# Reading the interface between a minibinder and a DUF982 protein

The starting design is a 90-residue helical minibinder set against a DUF982 domain-containing protein from Phyllobacteriaceae. All structures and binding outcomes here are computed, and none has been measured.

Target: MNRLQFVVPVRLSHGPGHPMKEIDSVEEATAFLRAWPAGRRGPVYNCALNCCLAAEAGQLSADDARRSFAGFIRISGMVVDDRMGPYAVDHSHERPMRRSA

Starting design: DEEKRRKLEIIDDLAFLFKMAFILYGEESLINKVKAVAIDFLSYLYKAGIIDEETKKKYLELVKKAKNIEEVKKIMFELFEKLKKLVEAQ

Backbone model:
Amino acid sequence: MNRLQFVVPVRLSHGPGHPMKEIDSVEEATAFLRAWPAGRRGPVYNCALNCCLAAEAGQLSADDARRSFAGFIRISGMVVDDRMGPYAVDHSHERPMRRSA
Amino acid sequence: DEEKRRKLEIIDDLAFLFKMAFILYGEESLINKVKAVAIDFLSYLYKAGIIDEETKKKYLELVKKAKNIEEVKKIMFELFEKLKKLVEAQ
Repeated sequence: MNRLQFVVPVRLSHGPGHPMKEIDSVEEATAFLRAWPAGRRGPVYNCALNCCLAAEAGQLSADDARRSFAGFIRISGMVVDDRMGPYAVDHSHERPMRRSA
Repeated sequence: DEEKRRKLEIIDDLAFLFKMAFILYGEESLINKVKAVAIDFLSYLYKAGIIDEETKKKYLELVKKAKNIEEVKKIMFELFEKLKKLVEAQ
């Protein structure tokens, strides 16, 4: 059992036209963060990186590191595109009313 | 409600990440780093539609005027709890 493996992967995309990626472990999250552009390494980046490093050192759980990394992904705008989700274009008779109700 | 759930997930993830920032930067000599994280979170909450511009400006002022890390912690966690309750009530 790998103590640094995420129970739930973090899904991310760099934007339209980019493939969705899944980050499954603290090691993968650390590698992703180390590849992050130097000019975009702000306070949230440093916090997420330090949490992942703390987990590698046994000072935080993998789940704590996951939650911190997911927060960074949200703040950085890399959440999976919701417009491609199940409600992006629903052609059922949900009636425009579901949107207006 | 997916929109409601999404907002709650954002609030929970940001609150947890702020807790980690407080732990990492909890020495008073590092108060500006904690403030910088708080300011980024307020900007994101506004861009995500969770707070309006008036609320963002109010909390930016409170965070900037805070004299110690405990004040920043109180300001931000009270905001997170207030937002969770507001979203739950929708």

The binder rests two helices on a mostly helical surface. Along its helix 1, Ile10 meets target Arg74, Asp13 forms a salt bridge with that arginine, and Leu14 touches target Ile75. Binder Phe16 lies against target Asp64 and Arg67, and binder Leu17 against target Cys47, Ser68 and Gly71. Farther along, binder Met20 meets target Cys51, and binder Leu24 meets target Cys47 and Asn50.

From the binder's helix 2, Ala36 and Val37 touch target Pro43, Phe41 reaches target Val44 and Ile75, and Tyr44 leans on target Arg74 and Ile75.

Each step mutates the working design, the best binder so far, and is judged against it.

## Step 1: Leu17→Ala

Would Leu17→Ala change how the binder is predicted to bind?

Prediction: Yes, it binds more weakly. Leucine spans target Cys47, Ser68 and Gly71, whereas alanine only grazes the cysteine, and the pose shifts. A methyl group is probably too small to fill this space. Leucine stays.

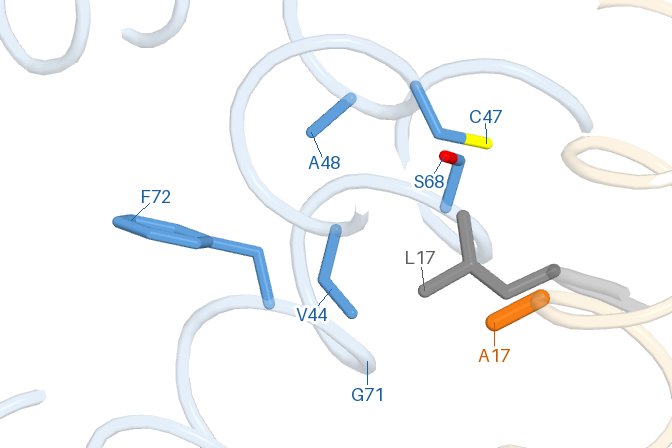
Leu17→Ala, with the old side chain in gray, the new one in orange and target residues including Cys47, Ser68 and Gly71 in blue. Here and below, any dashes link polar atoms that lie close in one sampled model; the description keeps to bonds found in a majority of the models.

## Step 2: Glu2→Ser

If Glu2→Ser were made, would modelled binding suffer?

Prediction: No, it holds steady. Neither side chain has a lasting target contact at the start of helix 1. Binder Phe41 loses touch with target Ile75 at no evident cost. The mutation is not kept.

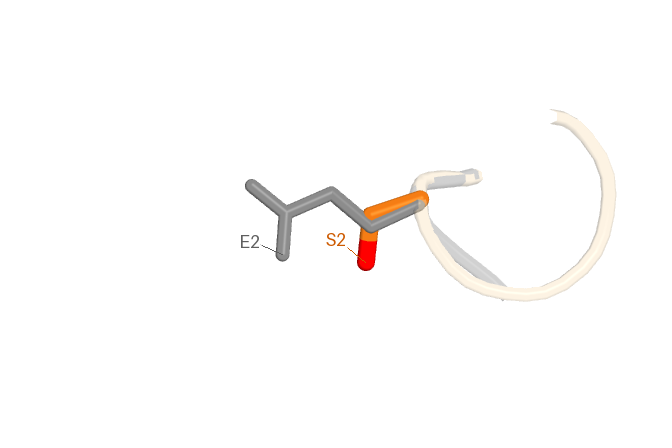
Glu2→Ser, with the old binder overlaid on the new pose and no target residue near enough to draw.

## Step 3: Arg6→Lys + Ala36→Tyr

Were the binder to carry Arg6→Lys + Ala36→Tyr, how would it fare?

Prediction: Likely on par with the working design. Position 6 has no steady target partner either way. In helix 2, tyrosine gives up alanine's contact with target Pro43, suggesting that this contact is dispensable. Neither mutation is kept.

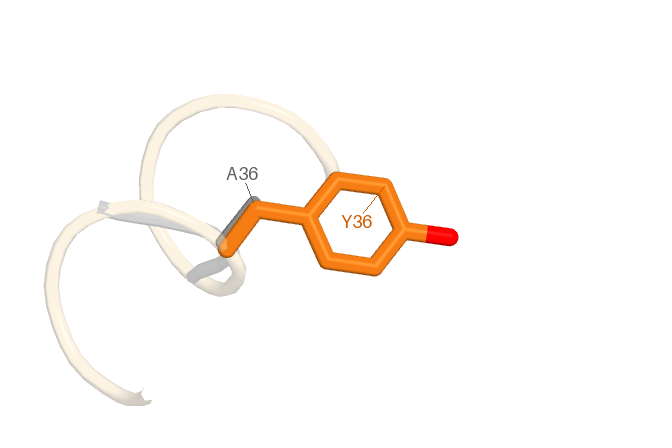
Ala36→Tyr, with the old binder overlaid on the new pose and no target residue within drawing range.

## Step 4: Glu2→Met

Is the design expected to be a worse binder after Glu2→Met?

Prediction: No, it binds about the same. Methionine, like glutamate and serine, finds no stable contact, so the target seems indifferent to the chemistry here. Glutamate stays.

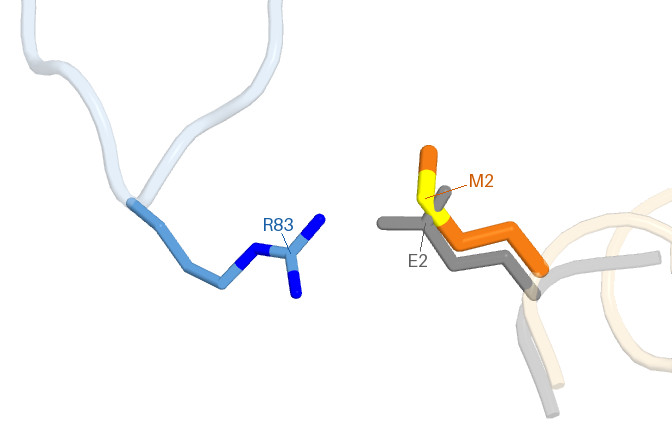
Glu2→Met and target Arg83, with the old binder overlaid on the new pose.

## Step 5: Ile23→Lys

Does Ile23→Lys leave the computed affinity unchanged?

Prediction: No, affinity increases. Near the end of helix 1, isoleucine has no steady partner, but lysine reaches target Leu60 in a loop. Its long chain may offer a greasy surface while keeping the charge in water. Binder Tyr25 also gains a hydrogen bond to target Asn50, and binder Asp13 a contact with target Gly71. Lys23 joins the working design.

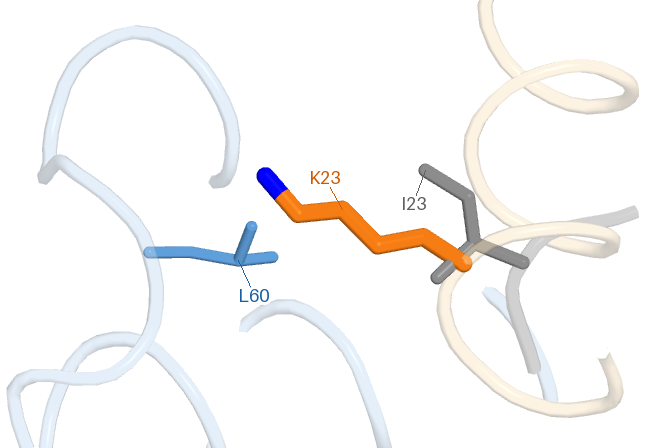
Ile23→Lys beside target Leu60.

## Step 6: Phe16→Gln + Lys23→Asp

Would Phe16→Gln + Lys23→Asp make any difference to predicted binding?

Prediction: Yes, it is far weaker. The phenylalanine covers target Asp64, Arg67 and Ser68, while glutamine only brushes the arginine. Aspartate loses lysine's contact with target Leu60, the pose moves, and binder Asp13 leaves target Gly71. Losing the ring and reversing the charge could both matter, but their shares cannot be separated. Both mutations are dropped.

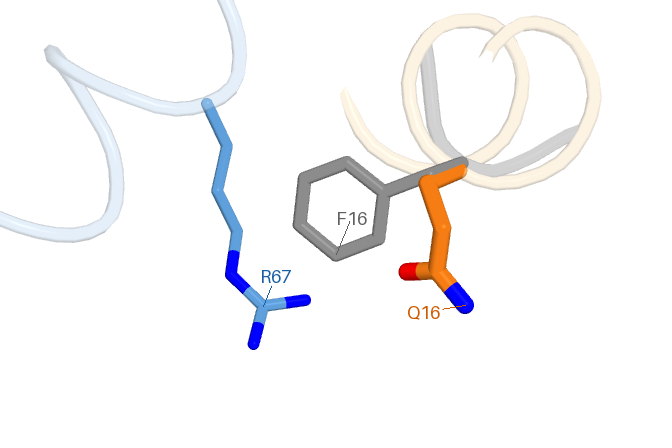
Phe16→Gln and target Arg67, with the old binder overlaid on the new pose.

## Step 7: Arg6→Tyr + Leu17→Thr

With Arg6→Tyr + Leu17→Thr, would modelled binding suffer?

Prediction: Yes, it suffers. Leucine sits firmly against target Ser68 and Gly71, whereas the shorter, polar threonine merely skims these and target Cys47 and Arg67. Tyrosine adds a faint touch on target Arg74 from a previously unengaged position. Step 1 makes position 17 the likelier cause, though this pair does not isolate it. Neither is kept.

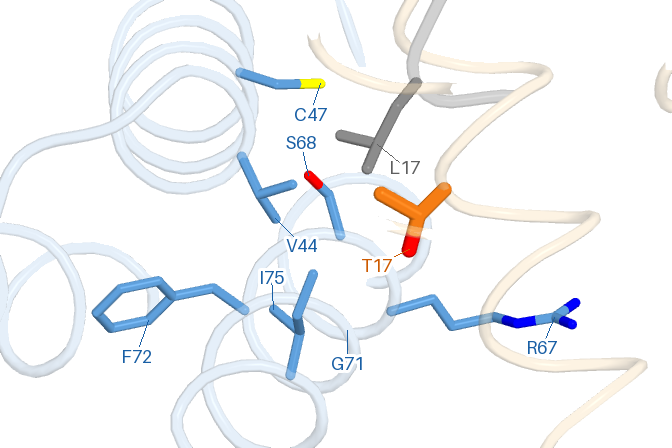
Leu17→Thr among target residues including Cys47, Arg67, Ser68 and Gly71.

## Step 8: Phe22→Leu

How would a binder carrying Phe22→Leu fare against the target?

Prediction: Likely level with the working design. Neither hydrophobic side chain settles against the target from this helix 1 position, which may be why the swap is tolerated. Phenylalanine stays.

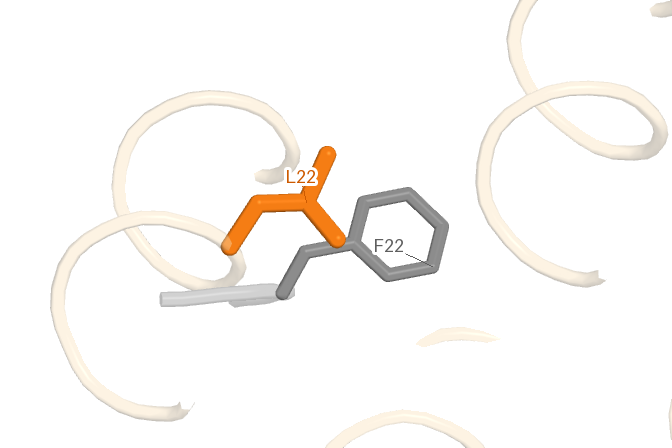
Phe22→Leu, with no target residue close enough to show.

## Step 9: Glu9→Trp + Asp13→Lys

Is the binder expected to be worse after Glu9→Trp + Asp13→Lys?

Prediction: Yes, it binds far worse. Both helix 1 acids form salt bridges with target Arg74, and both bridges vanish. Tryptophan lies across target Gly71, Arg74 and Ile75, while lysine touches only the glycine. Binder Leu17 gains target Val44, and binder Phe16 loses target Asp64. The added packing apparently cannot offset removing two acids and putting a positive charge near an arginine. Both mutations are discarded.

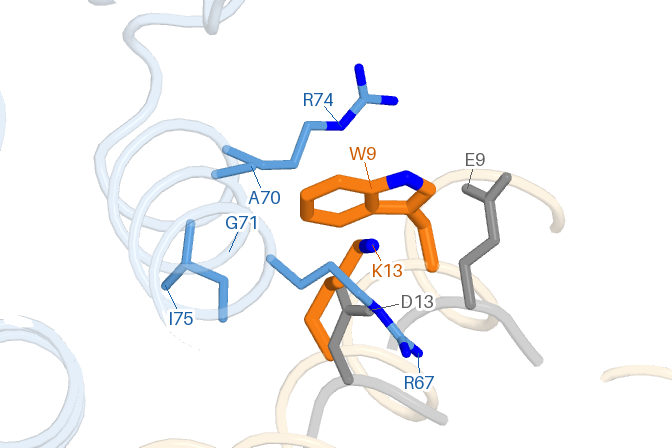
Glu9→Trp + Asp13→Lys near target residues including Gly71, Arg74 and Ile75.

## Step 10: Arg6→Tyr + Met20→Val

Does Arg6→Tyr + Met20→Val leave the computed affinity intact?

Prediction: No, affinity drops. Methionine reaches target Cys51 and Leu60, but valine keeps only the cysteine. Position 6 has no steady contact in either design. Valine's shorter reach and poorer fit to a helix are plausible causes, although the tyrosine may contribute. Neither is carried forward.

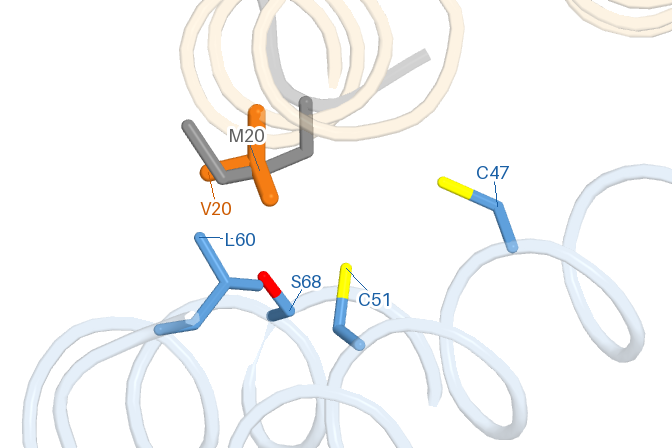
Met20→Val with target Cys47, Cys51, Leu60 and Ser68.

## Step 11: Phe77→Asn

Would Phe77→Asn alter the predicted binding?

Prediction: No, it is essentially the same. The change in chemistry is large, but it falls in helix 4, where neither residue engages the target. The working design is unchanged.

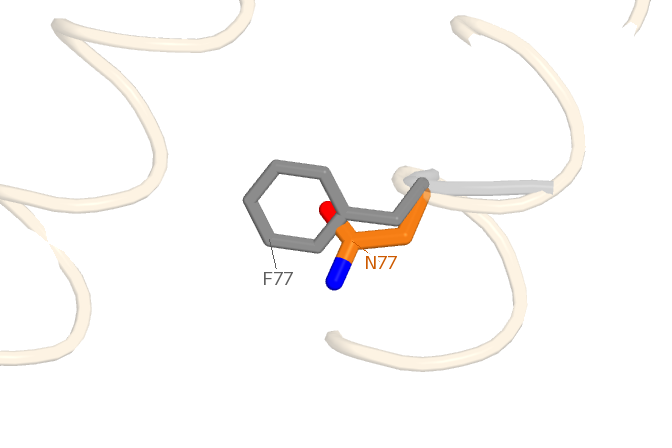
Phe77→Asn, with the old binder overlaid on the new pose and no target residue nearby to draw.

## Step 12: Tyr44→Ile

If Tyr44→Ile were made, would modelled binding suffer?

Prediction: No, it actually improves. Tyrosine in helix 2 rests on target Ile75, while isoleucine lightly touches target Pro43 and Val44. Binder Glu9 also loses its salt bridge to target Arg74. A compact aliphatic group may suit this nonpolar patch, but the contacts do not clearly explain the gain. Ile44 joins Lys23 in the working design.

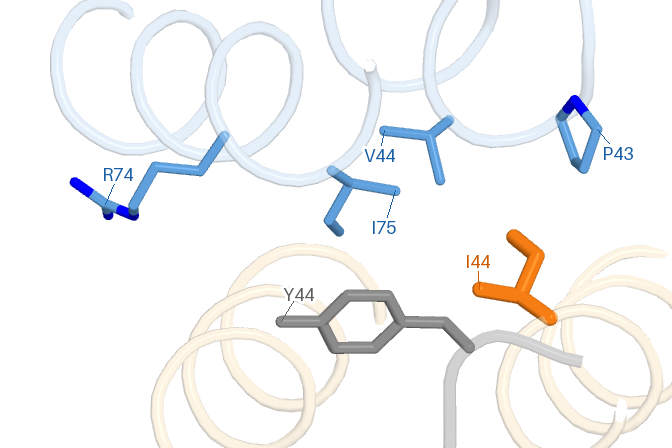
Tyr44→Ile with target Pro43, Val44, Arg74 and Ile75.

## Step 13: Leu17→Lys

Were the binder to carry Leu17→Lys, how would it compare?

Prediction: Likely far worse than the working design. Leucine nestles against target Cys47 and Ser68, while the lysine variant cannot be placed reliably, leaving its contacts unknown. Burying a charge in this largely uncharged spot is probably costly. Leucine stays.

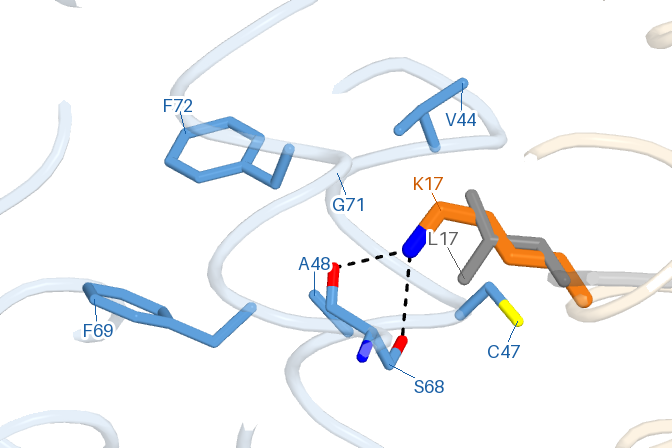
Leu17→Lys among target residues including Cys47, Ala48, Ser68 and Phe72.

## Step 14: Ile10→Leu + Lys23→Gly

Is this expected to be a worse binder after Ile10→Leu + Lys23→Gly?

Prediction: Yes, it binds worse. Binder Lys23 by now both touches target Leu60 and forms a salt bridge with target Asp64, and glycine does neither. The pose shifts, parting binder Leu24 and Tyr25 from target Asn50, and binder Asp13 from target Ile75.

There are gains too. Position 10, unengaged in the working design, meets target Ile75, binder Glu9 pairs with target Arg74 again, and binder Ala21 and Leu24 reach target Cys47 and Gln59, respectively. Trading lysine for helix-loosening glycine plausibly outweighs these, though neither mutation is tested alone. Both are dropped.

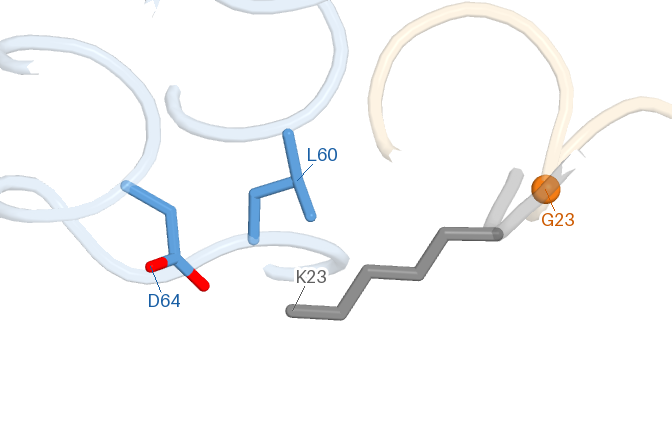
Lys23→Gly with target Leu60 and Asp64.

## Step 15: Phe41→Ser + Leu60→Val

Does Phe41→Ser + Leu60→Val leave the computed affinity intact?

Prediction: No, it actually rises. In helix 2, phenylalanine leans on target Cys47, whereas serine just grazes target Val44. Binder position 60, in helix 3, has no steady target contact before or after. Binder Leu17 trades target Cys47 for target Ala48 and Phe72, binder Ala36 picks up target Pro43, and binder Lys23 lets go of target Leu60. Removing the ring may let the helices seat better, but neither mutation can take sole credit. Both enter the working design.

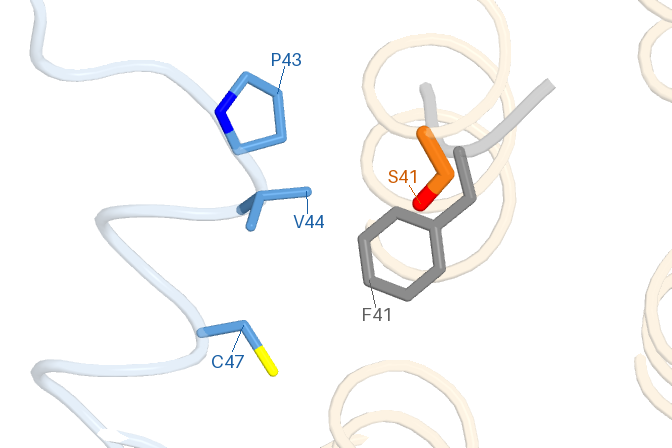
Phe41→Ser with target Pro43, Val44 and Cys47.

## Step 16: Asp1→Ser

Would the binder be predicted to bind any differently with Asp1→Ser?

Prediction: No, essentially no differently. This loop residue begins the chain and has no lasting target contact in either form. Aspartate stays.

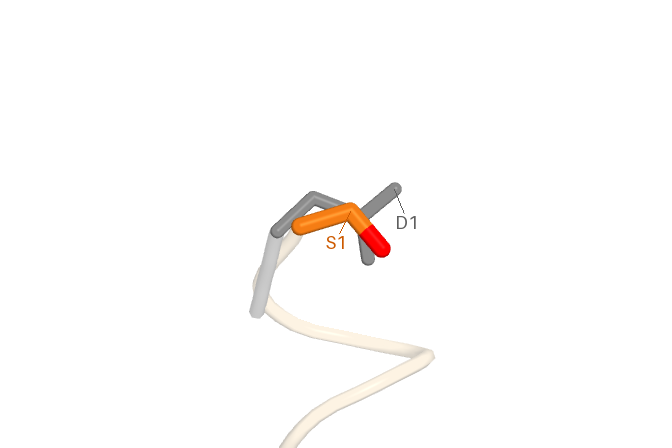
Asp1→Ser, with no target residue near enough to appear.

## Step 17: Ala36→Ile

If Ala36→Ile were made, would modelled binding suffer?

Prediction: No, it holds steady. Both side chains rest on target Pro43, and the extra bulk finds no new partner. Alanine stays.

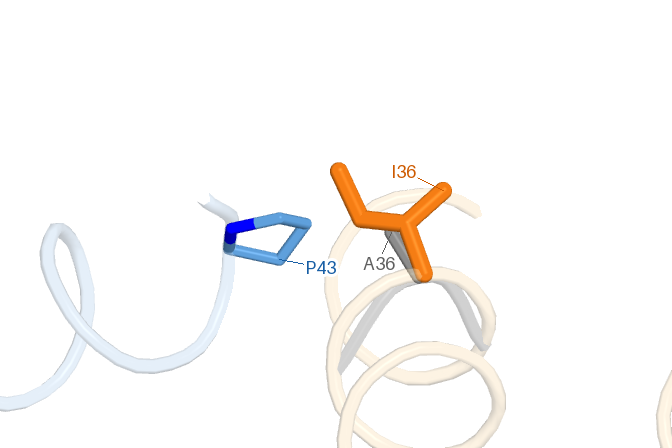
Ala36→Ile and target Pro43, with the old binder overlaid on the new pose.

## The final design

The best design comes from step 15 and carries Ile23→Lys + Phe41→Ser + Tyr44→Ile + Leu60→Val. It is predicted to bind far better than the start, with a confidently modelled interface.

Final sequence: DEEKRRKLEIIDDLAFLFKMAFKLYGEESLINKVKAVAIDSLSILYKAGIIDEETKKKYVELVKKAKNIEEVKKIMFELFEKLKKLVEAQ

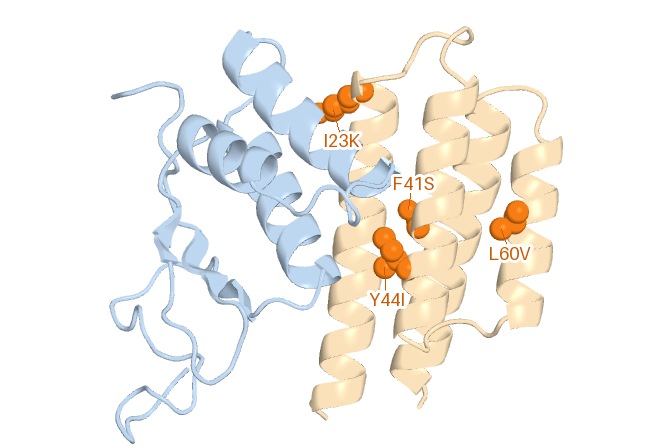
The final complex, with the target in pale blue, the binder in pale orange and side chains that differ from the start as orange spheres.

## What this target wants from a binder

The predictions favor a hydrophobic middle on helix 1. Binder Leu17 fits against target Ala48, Ser68 and Phe72, and every variant with a smaller, polar or charged residue there ranks lower. Beside it, the favored designs keep aromatic Phe16 over target Asp64, Arg67 and Ser68, and long Met20 against target Cys51, though the evidence for these two comes from paired mutations.

Complementary charges flank this core: binder Asp13 pairs with target Arg74, and binder Lys23 with target Asp64. Variants lacking either fare worse, so those charges look worth preserving. Binder Leu14 and Leu24 extend the packing, and binder Tyr25 hydrogen-bonds to target Asn50.

On helix 2, the predictions favor smaller side chains over the starting aromatics: isoleucine at 44 and, tested only alongside Leu60→Val, serine at 41. This helix covers target Pro43 and Val44, with binder Asp40 hydrogen-bonding to the valine's backbone. The substitutions tried at binder positions 1, 2, 22, 36 and 77 make little predicted difference, so effort seems better spent on the core and its flanking charges.